# Substitutions in a minibinder against an NTF2 family protein

A phenylalanine on a target loop, surrounded by side chains from two binder helices, distinguished the site. The target was a nuclear transport factor 2 (NTF2) family protein from Actinomycetes, and its partner was a 68-residue minibinder. All structures and changes in binding were computed, and none was checked by experiment.

Target sequence: MLTCYHQAMLDKSPDDLADLYAVDAVHEFPFTSPGFPPRYEGREAVRAGYRAAWGASPAQMLEVRKIATYETDDPEVIIAEHVVVGTVAAKPTEFAVPGLLILHVRNGLITRVRDYMDGLGVVGARE

Starting binder: MTILEQNVQTALDLIDELFDGGLSSGEVIRIKNLLKRILIRMFGDSVSPEALKAGMDAPDERVRRRMQ

The two are predicted to dock like this:
Amino acid sequence: MLTCYHQAMLDKSPDDLADLYAVDAVHEFPFTSPGFPPRYEGREAVRAGYRAAWGASPAQMLEVRKIATYETDDPEVIIAEHVVVGTVAAKPTEFAVPGLLILHVRNGLITRVRDYMDGLGVVGARE
Amino acid sequence: MTILEQNVQTALDLIDELFDGGLSSGEVIRIKNLLKRILIRMFGDSVSPEALKAGMDAPDERVRRRMQ
Repeated sequence: MLTCYHQAMLDKSPDDLADLYAVDAVHEFPFTSPGFPPRYEGREAVRAGYRAAWGASPAQMLEVRKIATYETDDPEVIIAEHVVVGTVAAKPTEFAVPGLLILHVRNGLITRVRDYMDGLGVVGARE
Repeated sequence: MTILEQNVQTALDLIDELFDGGLSSGEVIRIKNLLKRILIRMFGDSVSPEALKAGMDAPDERVRRRMQ
């Protein structure tokens, strides 16, 4: 699951990402930030939301580094720390943006994501 | 600063959930430090790093109880 998730991020592919989700899955953004809703409700909302965000992003993602995973008492939960490394054409210096994902997985599909990030992992570097 | 305070509280709520969900204090501290880095990047020059660290590093009664 996590490898496919990171590959969809790297490719900025909303279809590859959304296909990992159950039809009624929810993708949450617990941190409040300008330009992001609190959540996408449903696979098709995830597809449409990331199509808009990644389509507008000037970032080229070079690598999604797997930093750590954490286990809870719930076997359906995956907690993953990552760093997205990339560039933005207007700023040739590489960015490295940390993030934390909490995935809930059932029957091989994501049922819930809690995405603790600063928006750069979706739209690219701010600078 | 209400958005930043909300996000700090959101991070602390997750920390409490992770303790309750079976992560060790070392793992939770690592995630807490990661969340601080994310929030510093989110707010950039509009936040005092010292104020953020003070709010995130304030004594947490749940962490202290688990350490005992």

The binder's first two helices met at that residue, target Phe31, and extended over target strands bearing Tyr70, Leu100, Ile102 and Tyr116. Each binder mutant was compared with the baseline, the best design up to that point, and its substitutions were kept only where stated.

## The helices and their connecting loop

Leucine 14 to alanine, leucine 23 to glutamine and leucine 39 to arginine together produced far weaker predicted binding. Binder position 14 lost its packing against target Ile102 and Tyr116, position 23 left target Tyr70 and Thr72, and the binder shifted, although its Arg39 still met target Phe31. Lost hydrophobic contact was a plausible cause, but no substitution was isolated.

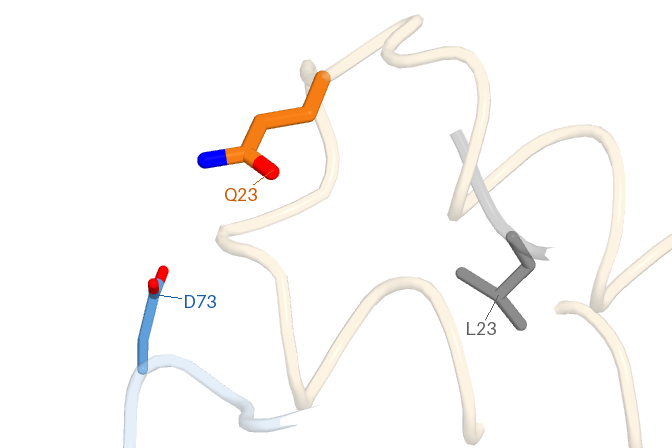
Leucine 23 to glutamine near target Asp73, with the old binder laid onto the new pose, the old side chain gray, the new one orange and the target blue. Each close-up shows one of several predicted models, with close polar atoms joined by dashes; the text goes by what most predictions agree on, which may be fewer bonds.

Glycine 21 to tyrosine, arginine 30 to threonine and methionine 42 to tryptophan: no appreciable change in predicted binding. Binder Trp42 exchanged target Phe31 and Asp118 for a patch including Val97, Met117 and Val122, and binder Tyr21 hydrogen-bonded to target Arg114. Binder Thr30 lacked the arginine's bonds to target Tyr70 and Glu81. Opposing effects may have cancelled.

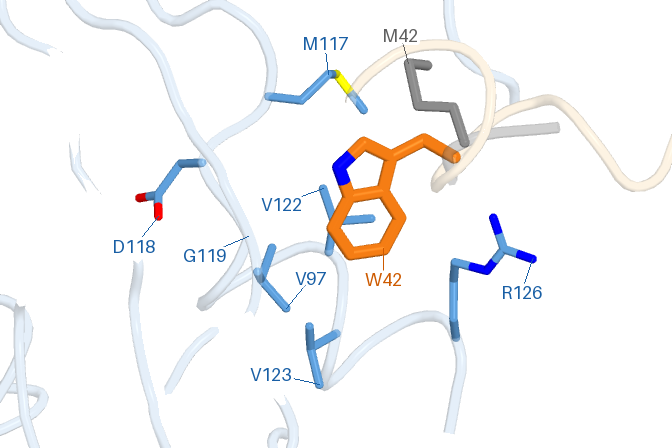
Methionine 42 to tryptophan among target Val97, Met117, Val122, Val123 and Arg126.

With leucine 18 to asparagine, leucine 23 to proline and arginine 41 to serine present, the binder's hold was predicted to loosen greatly. Binder Pro23 made no lasting contact, and the backbone hydrogen bond from binder Gly21 to target Asp73 disappeared, suggesting a distorted loop. Binder Ser41 offered target Asp118 a hydrogen bond in place of a salt bridge.

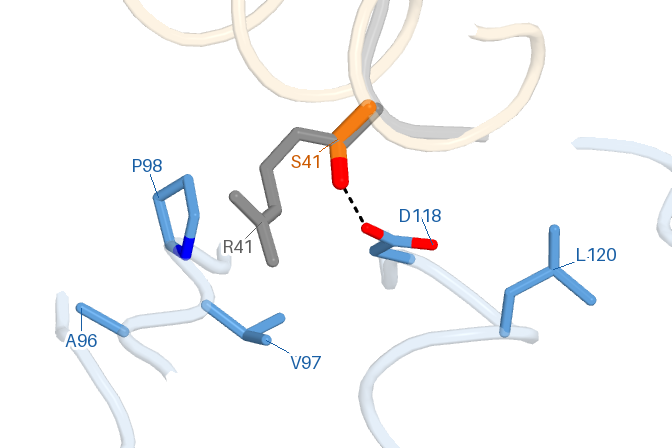
Arginine 41 to serine near target Val97, Pro98 and Asp118.

The mutant with leucine 14 to tyrosine, leucine 35 to isoleucine and methionine 42 to phenylalanine was a far weaker predicted hit than the baseline. The original side chains had covered target Phe31, Ile102, Tyr116 and Asp118. The mutant could not be placed reliably, so its contacts offered no explanation.

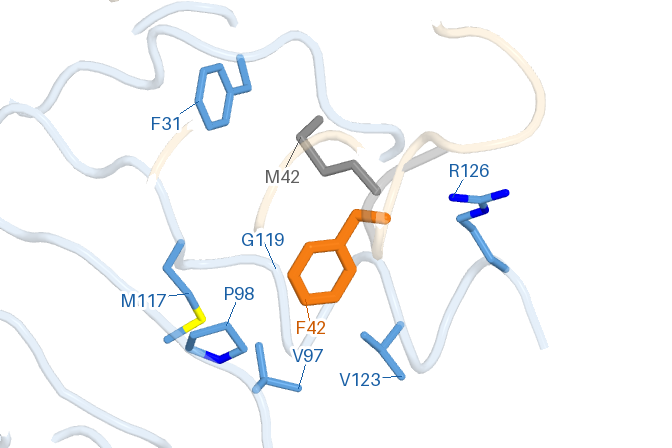
Methionine 42 to phenylalanine with target Phe31, Val97, Pro98 and Met117.

When the binder underwent isoleucine 40 to threonine, its complex was predicted to form about as readily. Neither side chain engaged the target consistently. Binder Arg30 lost its hydrogen bond to target Tyr70 and its salt bridge to target Glu81, which suggested that these bonds contributed little.

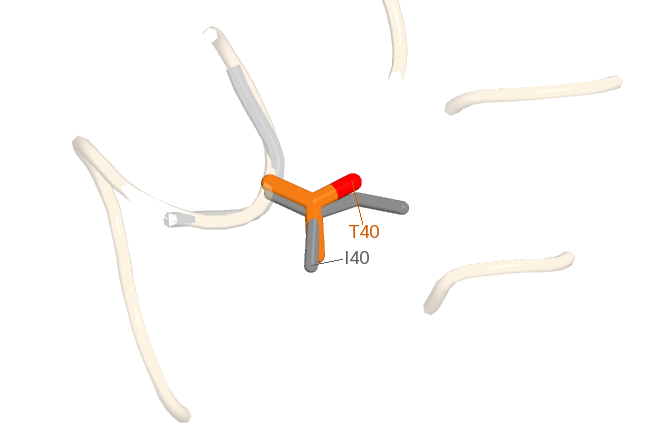
Isoleucine 40 to threonine, with no target residue close enough to draw.

Following alanine 11 to serine, glutamate 17 to lysine and arginine 41 to serine, the modelled complex was far less stable. Binder positions 17 and 41 lost their salt bridges to target Arg114 and Asp118, respectively, while position 11 moved from target Phe31 to Tyr116. Reversing the charge opposite an arginine may have contributed.

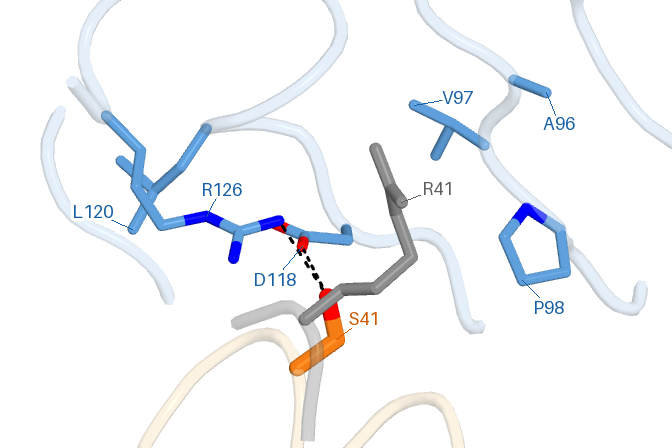
Arginine 41 to serine near target Val97, Asp118 and Arg126.

## The face against the target strands

What glycine 21 to alanine, leucine 34 to alanine and aspartate 45 to arginine produced was tighter predicted binding, and this mutant became the baseline. Binder Ala21 kept the backbone bond to target Asp73 and added contact with Thr72. Binder Ala34 gave up target Leu100, which binder Ile31 now reached, and binder Leu18 and Ile31 settled against target Ile79. Closer seating may have outweighed the like charges of binder Arg45 and target Arg126, though no single substitution could be credited.

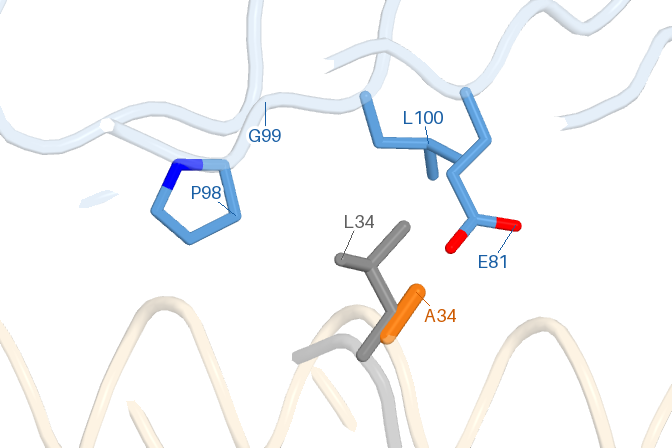
Leucine 34 to alanine opposite target Glu81, Pro98, Gly99 and Leu100.

Glutamine 6 to tyrosine, isoleucine 31 to histidine and methionine 42 to leucine: a worse predicted binder. Binder Tyr6 gained packing against target Thr32 and binder Leu42 kept the methionine's partners, but binder His31 lost target Ile79. A polar ring may have suited that hydrophobic patch poorly.

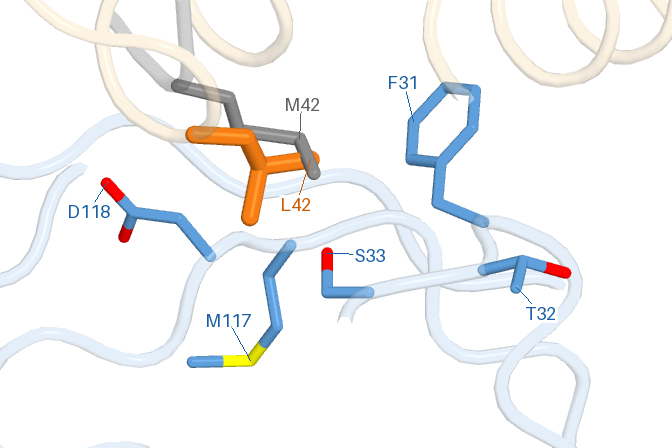
Methionine 42 to leucine near target Phe31, Met117 and Asp118.

Once asparagine 7 to tyrosine, leucine 14 to glycine and leucine 18 to asparagine were present, the binder's computed hold loosened sharply. No dependable arrangement emerged. The replaced residues had contacted target Phe31, Thr32, Ile79, Ile102 and Tyr116, and glycine may also have destabilized the first helix.

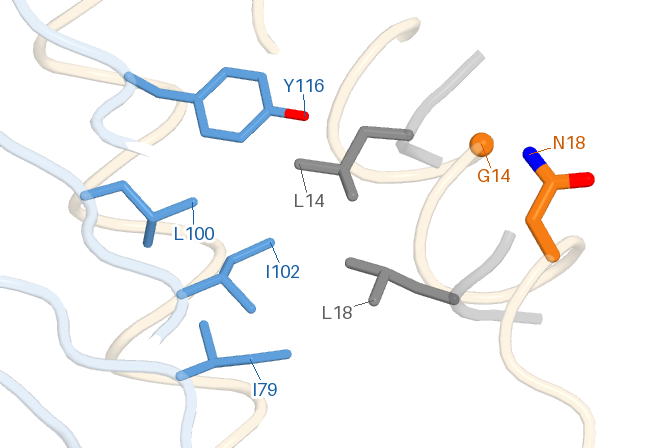
Leucine 14 to glycine and leucine 18 to asparagine, laid onto the earlier pose, with target Ile79, Leu100, Ile102 and Tyr116.

## Around the rim of the interface

The binder with serine 25 to aspartate was a predicted hit comparable to the baseline. Neither residue held a steady target contact, so the added charge probably faced solvent. Binder Ala21 lost its packing against target Thr72 without evident cost.

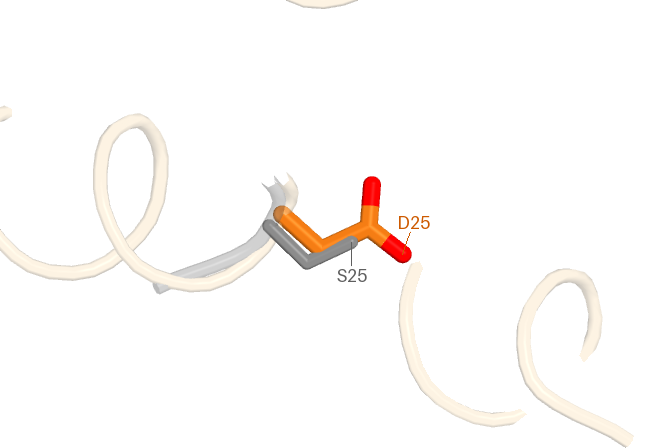
Serine 25 to aspartate, with no target residue near enough to show.

When the binder underwent asparagine 7 to histidine, leucine 18 to proline and arginine 41 to methionine, its complex was expected to form far less readily. The original residues had engaged target Thr32, Ile79 and Asp118, among others, but the mutant's placement was too uncertain to assign contacts. Proline, which lacks a backbone amide hydrogen, may have disrupted the first helix.

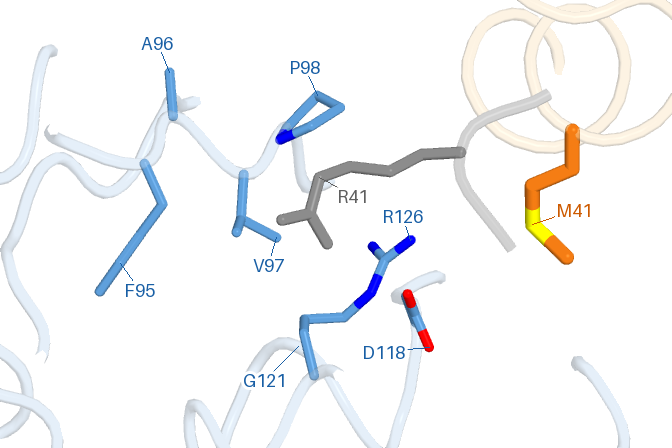
Arginine 41 to methionine, laid onto the earlier pose, with target Val97, Pro98, Asp118 and Arg126.

Following threonine 10 to alanine, glutamate 27 to glutamine and methionine 42 to glutamine, the modelled complex was about equally stable. Binder Ala10 still lay against target Pro30 and Phe31, and binder Gln27 against target Tyr70. Binder Gln42 left target Phe31 but hydrogen-bonded to Ser33 and the Thr32 backbone, possibly an even trade.

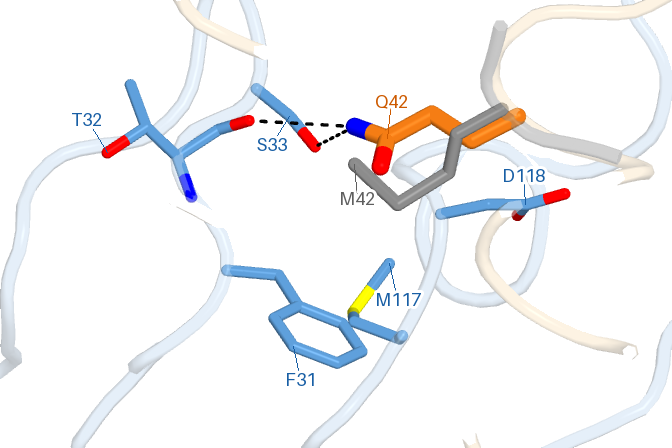
Methionine 42 to glutamine beside target Phe31, Thr32, Ser33 and Asp118.

Glutamate 27 to glutamine alone produced essentially unaltered predicted binding. Both side chains rested on target Tyr70, suggesting that this contact did not depend on charge.

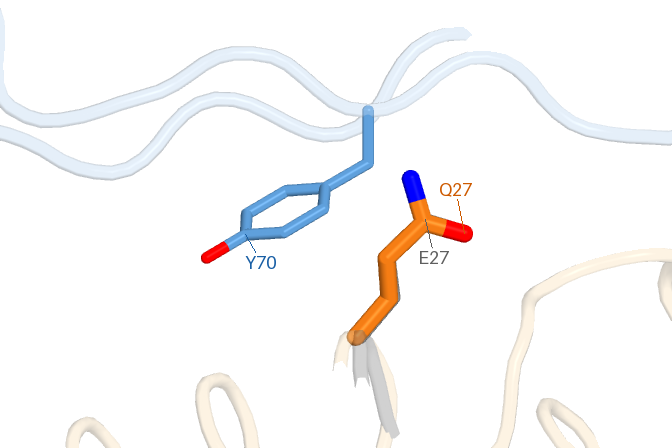
Glutamate 27 to glutamine beside target Tyr70.

Leucine 18 to lysine: a far worse predicted binder. The lysine still touched target Ile79 but brought a positive charge close to target Arg114. Repulsion may have unsettled the wider interface, since binder Leu23, Ile31 and Arg41 lost packing against target Tyr70, Leu100 and Val97, respectively.

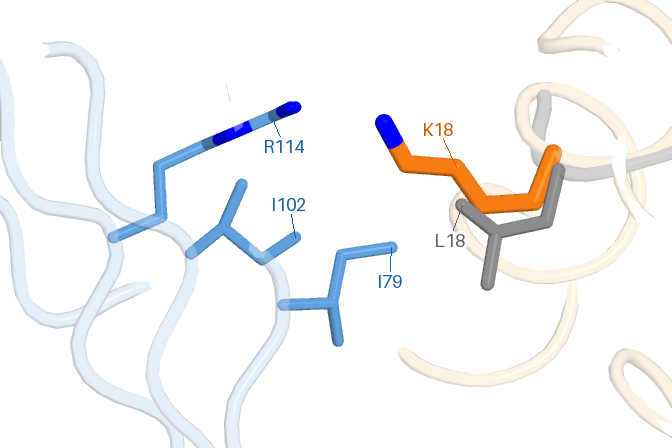
Leucine 18 to lysine among target Ile79, Ile102 and Arg114.

## The second helix and the loop beyond it

With arginine 41 to histidine present, the binder's predicted hold stayed about the same. The histidine kept the packing against target Val97 and Pro98 and the backbone hydrogen bond to target Arg126. The salt bridge to target Asp118 vanished, but so did the like-charge approach to Arg126, which may have compensated.

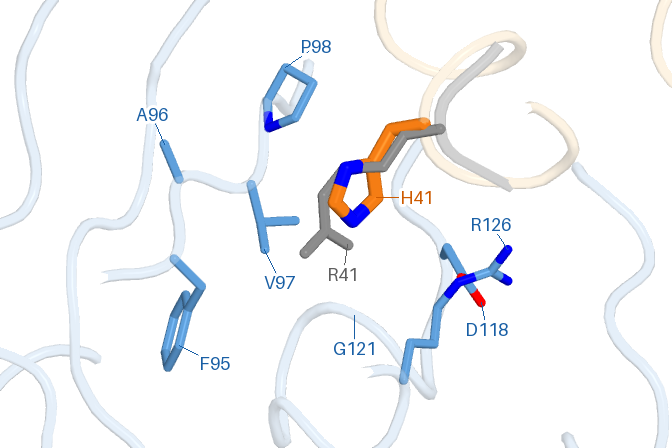
Arginine 41 to histidine near target Val97, Pro98, Asp118 and Arg126.

The mutant with isoleucine 31 to proline was a weaker predicted hit than the baseline. The proline retained target Tyr70 but lost Ile79 and Leu100, while binder Leu23 and Glu27 came away from Tyr70. Reduced hydrophobic cover and a strained helix were both plausible causes.

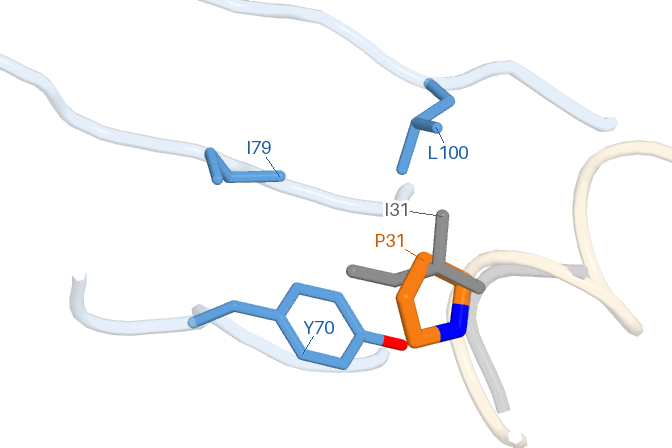
Isoleucine 31 to proline opposite target Tyr70, Ile79 and Leu100.

When the binder underwent arginine 45 to alanine, its complex was computed to form about as readily. Alanine removed the like charge near target Arg126 and made no regular contact. The arginine therefore seemed unnecessary for the earlier gain.

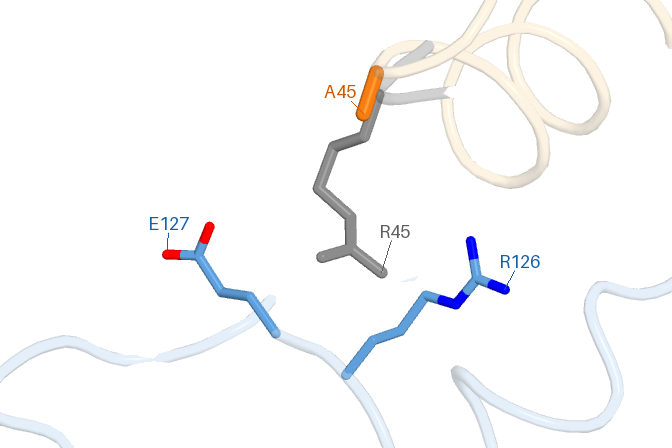
Arginine 45 to alanine near target Arg126 and Glu127.

Following arginine 30 to threonine, the modelled complex was far more stable, and this mutant became the baseline. The arginine had lain against target Tyr70, whereas threonine only grazed Tyr70 and Glu81. Binder Asn7 gained packing against target Thr32, while binder Leu18 and Leu23 lost target Ile79 and Tyr70, respectively. These contacts did not explain so large a gain. The same substitution had appeared in a neutral mutant of the starting design, so its companions may have masked it, or the background may have mattered.

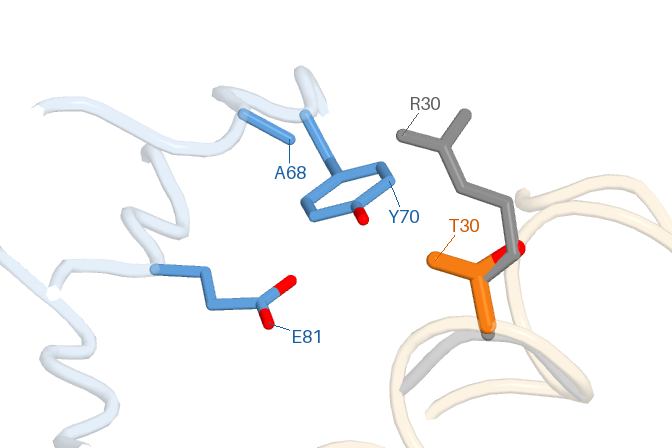
Arginine 30 to threonine beside target Ala68, Tyr70 and Glu81.

## The whole interface

The best design carried glycine 21 to alanine, arginine 30 to threonine, leucine 34 to alanine and aspartate 45 to arginine, and was predicted to bind far better than the starting design.

Final binder: MTILEQNVQTALDLIDELFDAGLSSGEVITIKNALKRILIRMFGRSVSPEALKAGMDAPDERVRRRMQ

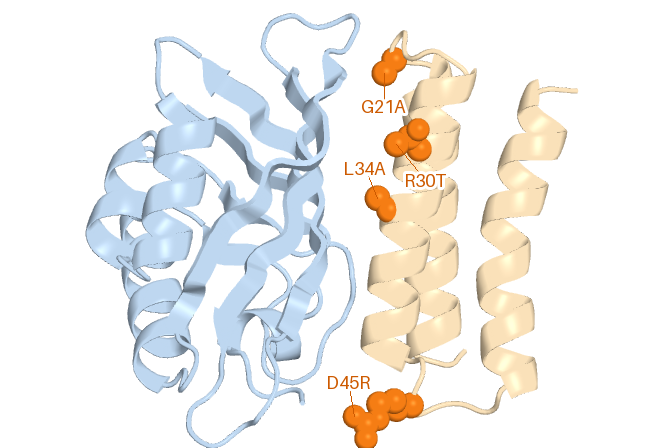
The final complex, with the target pale blue, the binder pale orange and side chains that differ from the start as orange spheres.

The predictions favored a hydrophobic binder face, with Leu14 against target Ile102 and Tyr116, Ile31 against target Tyr70, Ile79 and Leu100, and Leu23 against target Thr72 and Ile79. Binder Ala11, Leu35, Ile38 and Leu39 surrounded target Phe31. Of these binder positions, only 31 was changed alone. The favored design also kept hydrogen bonds from binder Asn7 and Ala21 to the target backbone, and salt bridges from binder Glu17 and Arg37 to target Arg114 and Glu81.

Small side chains were favored near target Glu81: threonine at binder position 30 and, less certainly, alanine at 34. The binder tolerated Asp25, Gln27, Thr40, His41 and Ala45, as well as Trp42 or Gln42 in combinations. The predictions disfavored lysine at binder position 18, near target Arg114, proline in the contacting helices, and combinations that replaced binder Leu14 or Leu23.